Side-chain substitutions in a nanobody against a bacterial EAL domain-containing protein

The surface this nanobody covered was a largely hydrophobic patch of strand, helix and loop, bordered by backbone groups available for hydrogen bonding. It belonged to a bacterial EAL domain-containing protein, of which the sequence here may be a single domain. Every structure, and every gain, loss or tie, was computed rather than measured.

Target sequence: MRKYLNVYTSEEERLRYAINQGYIVPYYQPLVNGKTGEIYGVEILARWQNSTTPSRSPAEFIPLAERTGLIIPLTRSLMAQVNAQMRPLFSKLPYWFHIGLN

Starting nanobody: QVQLVESGGGMVQPGGSLRLSCAASGFTSDWVFLSWVRRAPGKGPEWVSTIHQLNGSTSYADSVKGRFTISRDNAKNTLYLQMNSLKPEDTALYYCTAQDLASIGPSGSGYQYWGQGTQVTVSS

Computed backbone of the complex, before any changes:
């Protein structure tokens, strides 16, 4: 059997490095009322900044983060970034505005 | 001053493709979401797609998912709508619009800024 664990560990180390360097950033997917087009919320998505490599897509690195436990520091980093970026906005948003983590 | 100017409309056969452009400038907020909205003959406005101006997060109406792609080019201050597999039902006046969450009021906001629209006609 080939050394799949070594390849897996290498991708884990790249993800850990990216989390530690702040390269995993929040994106804010708009939640839109289909009839009016009004934005009623955002969903927070994780994105690996400045990457075109397929292994850096959320479809690849989120399951890896879950399997390795890196989802915990990843989520902590994302929420810290979201708090810093959205703090000036919080007092301006209506009470019904949805902010979700996916 | 916020300005939105659409272009790229035209006539195309069913199954064809078009790319709409919107020159979009004058925004100072990090919380601007740009949208395409269309109005078919005899109908009210229909939301098509929305993108976060700075980080590119997107949403699509169910009727266009898989066929239309919203994108932007920050260097050119331009929003795009790539429309593929066009159907007669896609015939409409397409508007570029914007919503700035930093200016959202207590009762919410609709589309705060509008372009003039560009006509797309899909017919055999």
């Amino acid at each position: 059997m080939r050394k799949y664990l070594n390849v897996y560990t290498s991708e884990e180390e790249r993800l850990r490095y990216a989390i530690n360097q702040g390269y995993i950033v929040p994106y804010y997917q708009p939640l839109v009322n289909g009839k009016t087009g009004e934005i009623y919320g955002v969903e927070i998505l994780a994105r690996w900044q400045n990457s075109t490599t397929p292994s850096r897509s959320p479809a690849e690195f989120i399951p890896l983060a879950e399997r390795t436990g890196l989802i915990i520091p990843l989520t902590r980093s994302l929420m810290a970034q979201v708090n810093a970026q959205m703090r000036p906005l919080f007092s301006k948003l209506p009470y019904w505005f949805h902010i979700g983590l996916n | 001053q916020v300005q939105l100017v659409e272009s790229g409309g035209g006539m195309v056969q069913p199954g064809g493709s078009l790319r709409l452009s919107c020159a979009a400038s004058g925004f100072t907020s990090d919380w601007v979401f740009l949208s395409w909205v269309r109005r078919a003959p005899g109908k009210g406005p229909e939301w098509v797609s929305t993108i976060h101006q700075l980080n590119g997060s997107t949403s699509y109406a169910d009727s266009v998912k898989g066929r239309f792609t919203i994108s932007r080019d920050n260097a050119k201050n331009t929003l795009y709508l790539q429309m593929n597999s066009l159907k007669p039902e896609d015939t409409a006046l397409y508007y570029c619009t914007a919503q700035d969450l930093a200016s959202i009021g207590p009762s919410g906001s609709g589309y705060q800024y509008w372009g003039q629209g560009t006509q797309v006609t899909v017919s055999s």

Numbering runs sequentially along each chain, with no antibody scheme. All substitutions were in the binder, and each round was compared with the parent, meaning the best design up to that point.

Round 1 tried L101E in CDR3, where the leucine lay against the target's Ile39, Leu89 and Phe97. Under this substitution, predicted binding was far worse. No reliable pose emerged, probably because burying a carboxylate among nonpolar side chains is costly.

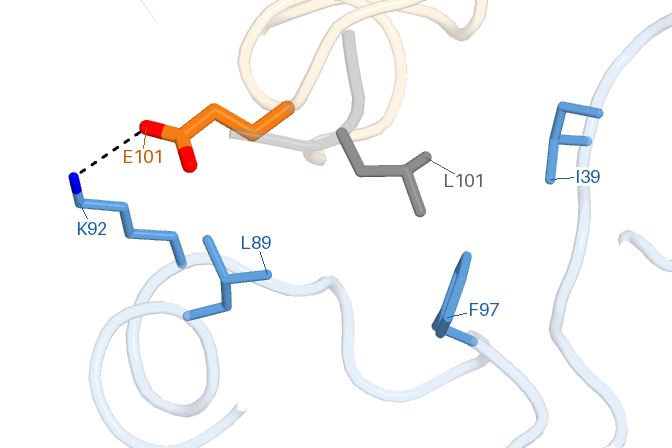
L101E is shown by target Ile39, Leu89 and Phe97, with the old side chain gray, the new one orange and target residues blue. Throughout, dashed lines are the polar contacts of just the one model drawn; a bond that most other predictions lack is treated as absent in the text.

Round 2 paired H52Y in CDR2 with S107F in CDR3. The histidine had grazed target Tyr28, and the serine target Glu38 and Trp96. With both, the binder ranked below the parent in predicted binding. Phe107 reached target Tyr95, and binder Leu101 traded target Ile39 for Leu93, while binder Asn55 lost its backbone hydrogen bond to target Tyr27. The new contacts may have pulled the loops out of position, though neither substitution was tested alone.

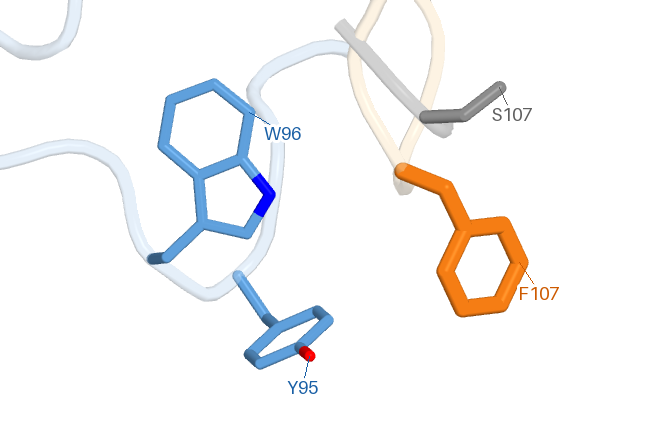
S107F is shown with target Tyr95 and Trp96.

Round 3 changed the same histidine, at the edge of target Tyr28, through H52D. It seemed from the prediction that this was strongly unfavorable to binding, and the binder could not be placed with confidence. So light a contact hardly explained it, although a negative charge may be poorly tolerated there.

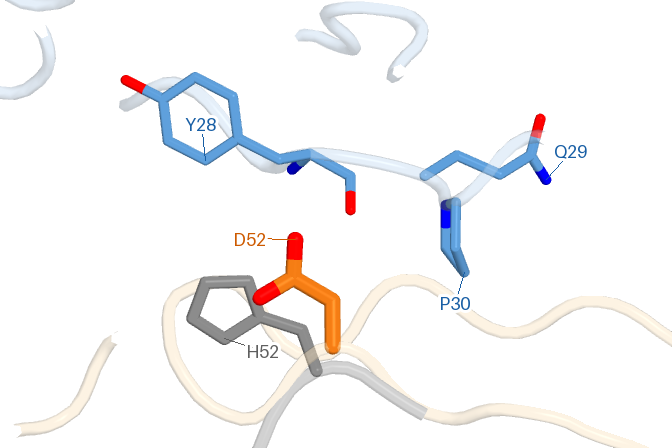
H52D is laid onto the parent's pose near target Tyr28, Gln29 and Pro30.

Round 4 tested Y111N in CDR3, whose tyrosine rested on target Gly37 and hydrogen bonded to its backbone. In its presence, modelled binding appeared unaffected, and the parent was retained. Asn111 made no lasting contact and binder Gln99 lost part of its hold, but framework Trp47 gained a backbone hydrogen bond with target Gly34, which perhaps compensated.

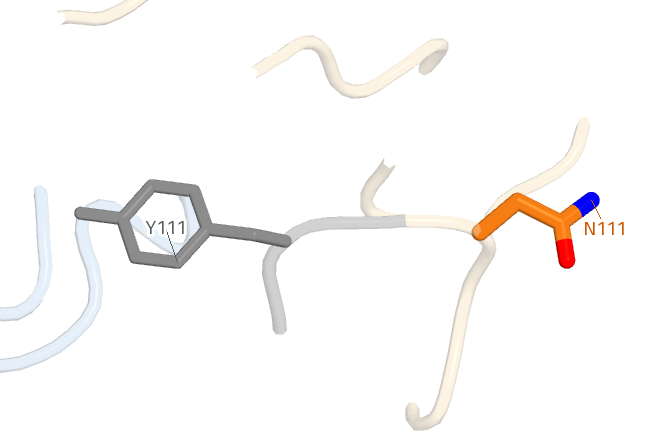
Y111N is shown with the parent laid onto the new pose and no target residue close enough to draw.

Round 5 combined N55G and S57G in CDR2. Asn55 had leaned on target Tyr27 and bonded to it through the binder's backbone, while Ser57 lay along target Tyr27 to Gln29 and hydrogen bonded to the Tyr28 backbone. Under the pair, predicted binding was better, and this became the parent. Both glycines only skimmed the strand, so the contacts did not explain the gain. The loop may have relaxed, but neither change could be credited separately.

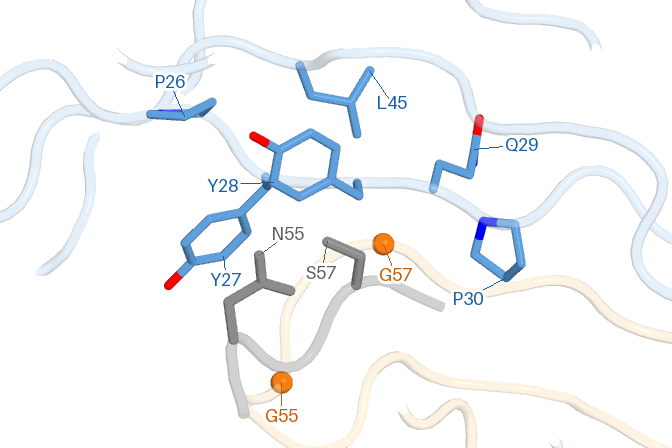
N55G and S57G are shown along target Pro26 to Pro30.

Round 6 joined S59G in CDR2 with L101I. The serine had hydrogen bonded to the backbone of target Pro30, and the leucine touched target Ile39, Leu89 and Phe97. With these, the binder was predicted to rank alongside the parent, which stayed. Gly59 lost the bond, but Ile101 kept the same partners, suggesting that hydrophobic character mattered more there than exact branching.

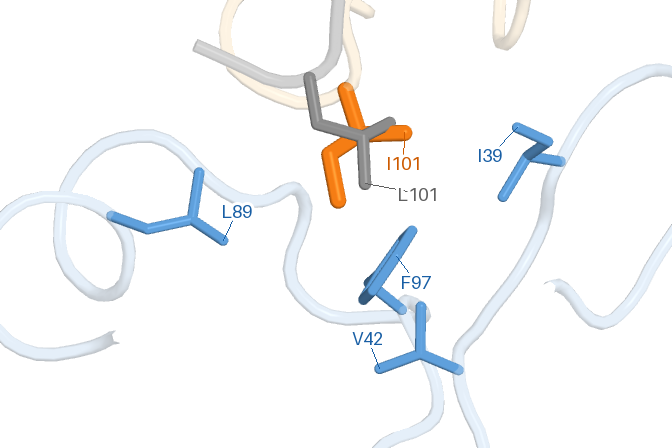
L101I is shown among target Ile39, Val42, Leu89 and Phe97.

Round 7 made F33I in CDR1, where the ring sat on target Pro30 and Ile39. Placed in the parent, it seemed highly unfavorable to computed binding, and it left no trustworthy pose. Isoleucine is also hydrophobic, so the site presumably needed the reach or flat face of a ring.

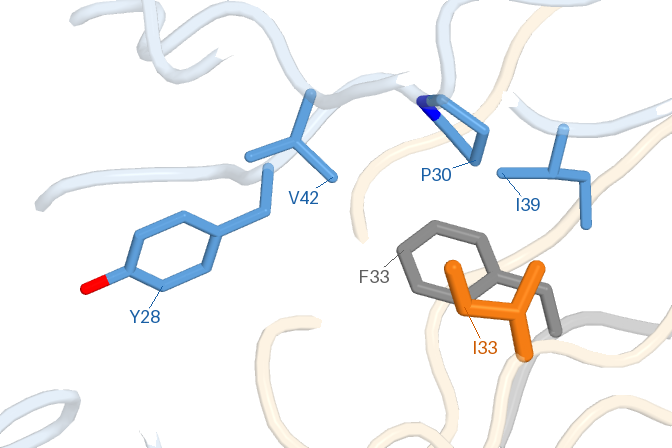
F33I is shown with target Tyr28, Pro30, Ile39 and Val42.

Round 8 introduced Q53R at a CDR2 position with no stable target contact. In its presence, predicted binding appeared enhanced, and it was carried forward with the two glycines. Arg53 made no stable contact either, so any explanation, such as longer-range electrostatics or loop shape, remained a guess.

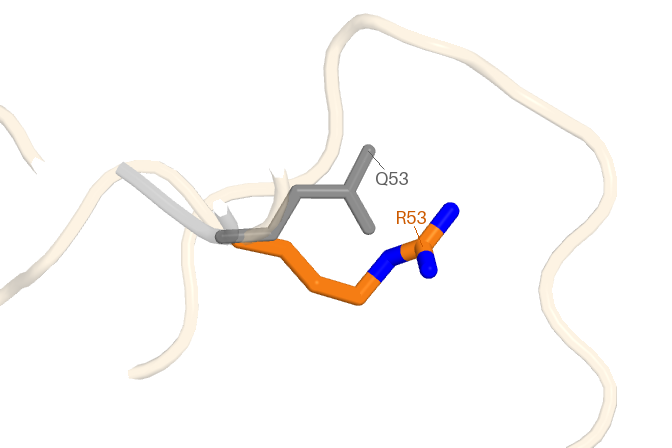
Q53R is shown with no target residue near enough to draw.

Round 9 tried P106L in CDR3, where the proline's backbone hydrogen bonded to target Trp96. Under it, computed binding was essentially unchanged, and the proline stayed. Leu106 had no steady partner, and binder Ile104 slipped off target Leu93 and Phe97, while binder Tyr111 gained contact with target Glu38. This stretch of the loop apparently had some play.

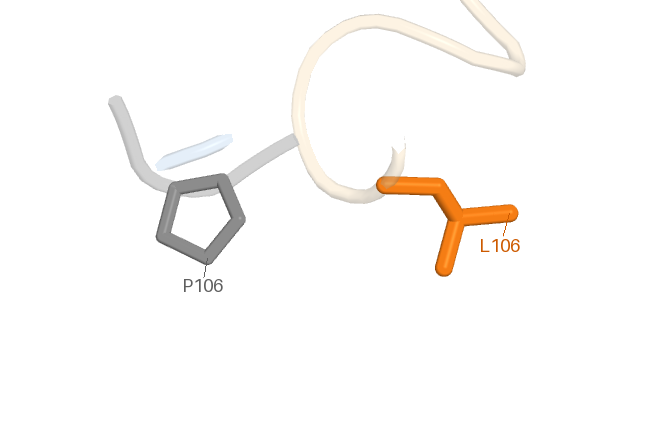
P106L is shown with the parent laid onto the new pose and no target residue in drawing range.

Round 10 tested T50N in CDR2, whose threonine pressed against target Pro30. With it, the binder was expected to rank below the parent. Asn50 hydrogen bonded to the backbone of target Gly37 instead, and binder Ile104 lost target Leu93. The new bond probably did not repay the cost of stripping water from an amide in nonpolar surroundings.

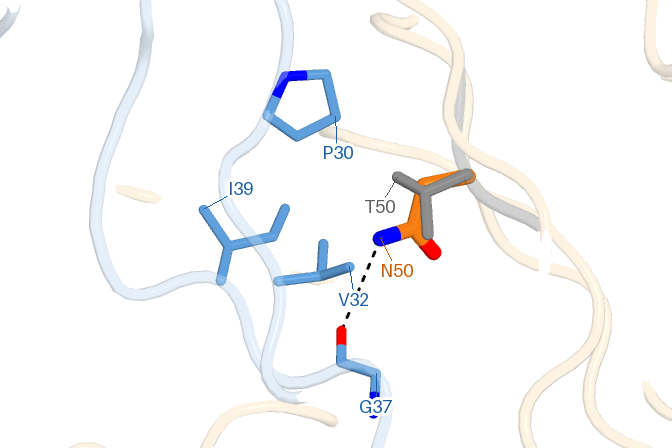
T50N is shown with target Pro30, Val32, Gly37 and Ile39.

Round 11 made I104L in CDR3, where the isoleucine covered target Leu93, Pro94 and Phe97. It seemed inconsequential for predicted binding and was not kept. Leucine held on to the latter two, and binder Gln99 picked up target Glu38, so a similar aliphatic group apparently sufficed.

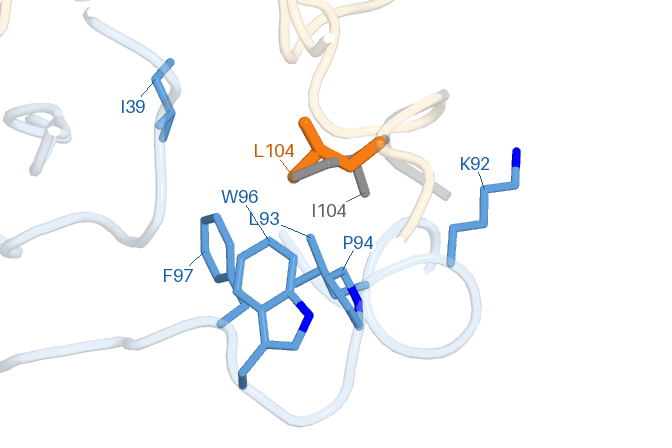
I104L is shown by target Leu93, Pro94, Trp96 and Phe97.

Round 12 put Q99K into CDR3. The glutamine had hydrogen bonded to the backbone of target Gly37 and Ile39 and rested against Ile39. In the presence of lysine, modelled binding appeared greatly diminished. Lys99 formed a salt bridge with target Glu38, but the backbone bonds vanished, and binder Leu101 and Ile104 lost target Ile39 and Phe97, respectively. The charge pair was probably a poor exchange for a well-fitted amide and the packing around it.

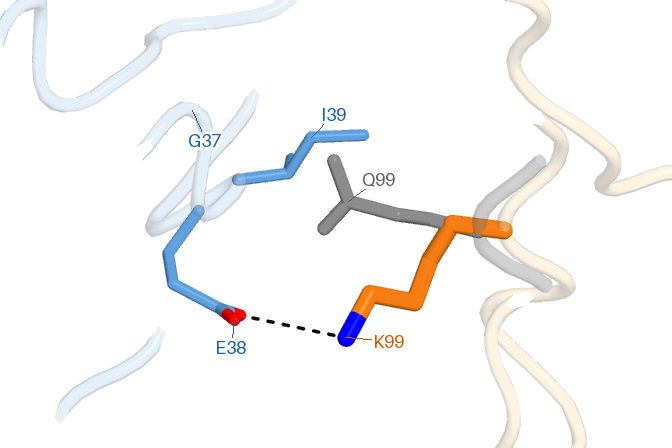
Q99K is shown with target Gly37, Glu38 and Ile39.

Round 13 combined G57T with I104L. The glycine had brushed target Tyr27 to Pro30, and the isoleucine covered target Leu93, Pro94 and Phe97. Under both, predicted binding was about the same, and neither was kept. Leu104 behaved as before. Thr57 restored the strand contacts once made by serine, including the bond to the target Tyr28 backbone, but binder Thr50 left target Pro30, possibly cancelling any benefit.

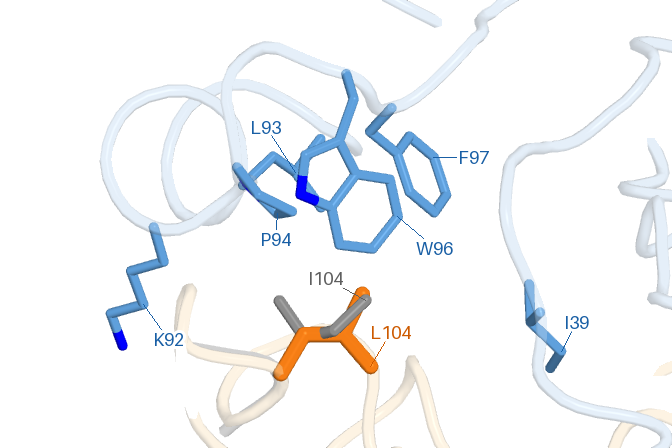
I104L is shown near target Leu93, Pro94 and Phe97.

Round 14 paired F33L with S107R, replacing the ring on target Pro30 and Ile39 and a serine that just reached target Trp96. With these, the binder fell far below the parent in the predictions and had no dependable pose. Loss of the ring was the likelier cause, given F33I, although the arginine could have contributed.

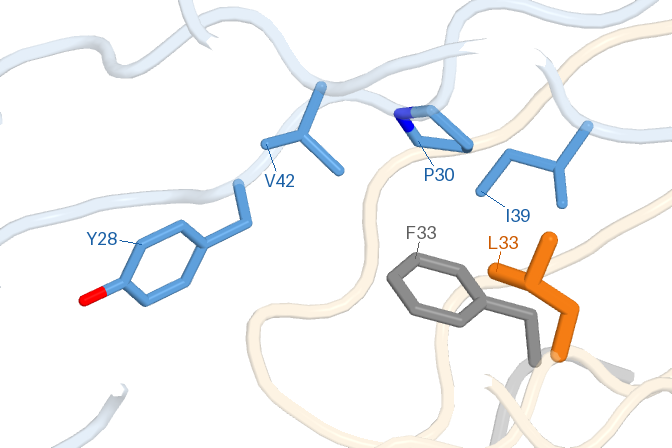
F33L is shown with target Tyr28, Pro30, Ile39 and Val42.

Round 15 tried F33Y with T50V. Both old residues touched target Pro30, and the phenylalanine also met target Ile39. The pair seemed to make little difference to computed binding, so the parent stood. Tyr33 preserved the ring contacts and added a hydrogen bond to the target Tyr28 backbone, while Val50 made only glancing contact. This fitted a need for an aromatic at binder position 33, though opposing effects could have been hidden.

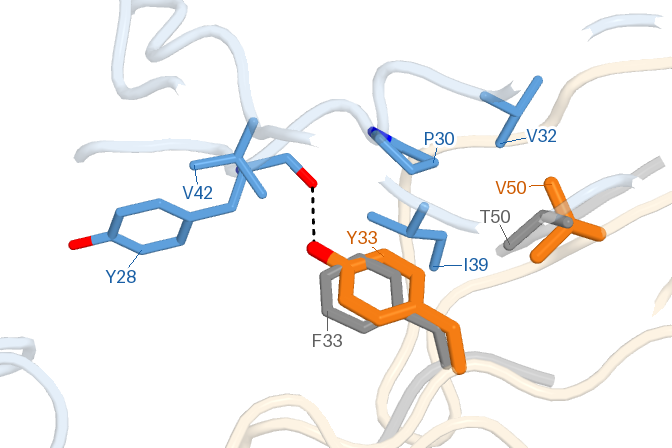
F33Y and T50V are shown with target Tyr28, Pro30, Val32 and Ile39.

Round 16 made G55N, returning asparagine to where glycine only grazed target Tyr27. In its presence, predicted binding appeared enhanced, and this became the parent. Asn55 now lay against target Tyr27 and Tyr28 and hydrogen bonded to the backbone of target Pro26 and Tyr28. Binder His52 settled onto target Tyr28, and binder Trp31 and Ser109 gained hydrogen bonds as Gln99 and Tyr111 lost some. Asparagine had sat differently at the start, so Gly57 or Arg53 may have allowed a closer fit.

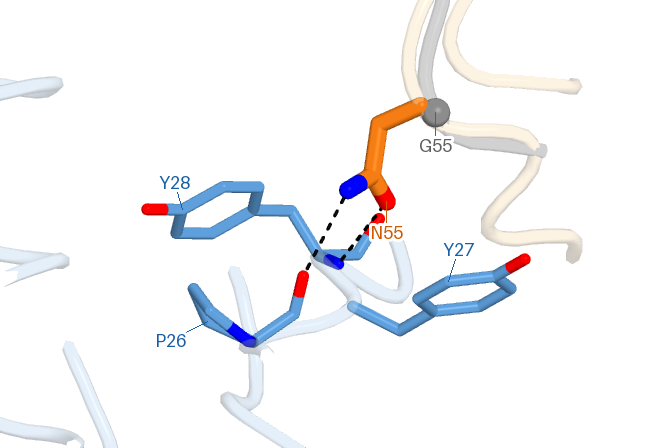
G55N is shown with target Pro26, Tyr27 and Tyr28.

Round 17 combined Q99Y and L101N. The glutamine had bonded to the backbone of target Gly37 and touched target Ile39, and the leucine lay against target Ile39, Leu89 and Phe97. Under the pair, predicted binding was far worse. Tyr99 kept the Ile39 contact without the hydrogen bond, Asn101 barely reached the target, and binder Ile104 lost target Leu93 and Trp96. Either substitution could have been responsible, since both positions had been sensitive on their own.

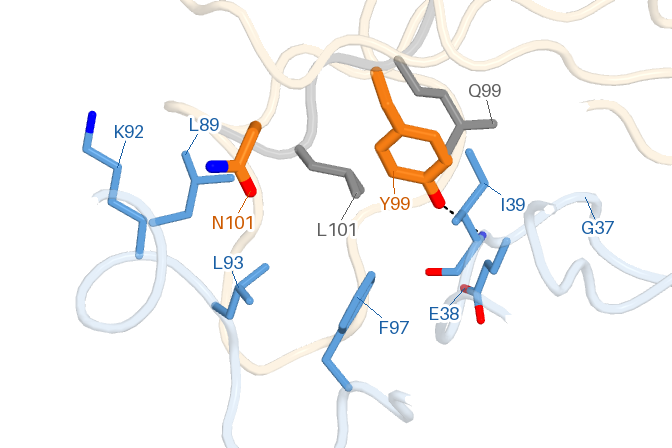
Q99Y and L101N are shown with target Gly37, Ile39, Leu89 and Phe97.

The best design overall was the one from round 16, which ranked far above the start in predicted binding and had a confidently modelled interface. Because position 55 had returned to asparagine, it differed from the start only by Q53R and S57G.

Final nanobody: QVQLVESGGGMVQPGGSLRLSCAASGFTSDWVFLSWVRRAPGKGPEWVSTIHRLNGGTSYADSVKGRFTISRDNAKNTLYLQMNSLKPEDTALYYCTAQDLASIGPSGSGYQYWGQGTQVTVSS

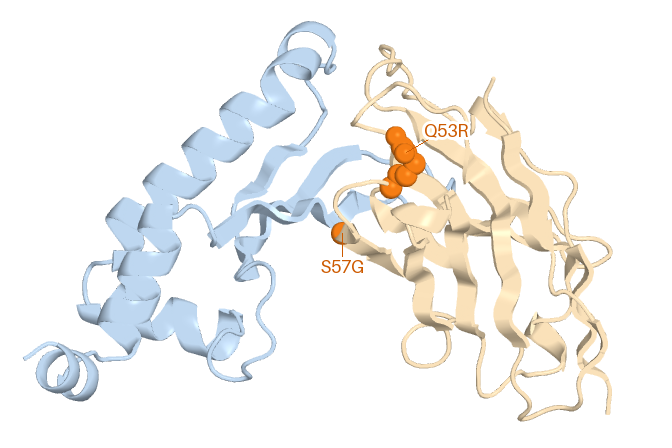
The whole final complex is shown with the target pale blue, the binder pale orange and the side chains that differ from the start as orange spheres.

Taken together, the predictions favored an aromatic ring at binder position 33 over target Pro30 and Ile39, leucine or isoleucine at 101 against target Ile39, Leu89 and Phe97, and a similar aliphatic residue at 104 by target Pro94. Binder Trp31, on target Tyr28, Met86 and Leu89, and binder Trp47, on target Val32, Gly34 and Gly37, extended that hydrophobic face but were never varied. Around it, the predictions favored neutral amides that bonded to the target backbone, namely binder Gln99 and, alongside Arg53 and Gly57, Asn55. A compact threonine or possibly valine suited position 50, while 106 and 111 tolerated the changes tried.

The predictions disfavored an aliphatic residue at binder position 33, a charged or probably any polar one at 101, aspartate at 52, asparagine at 50 and lysine at 99. An added salt bridge or hydrogen bond brought no predicted benefit where it displaced the existing packing.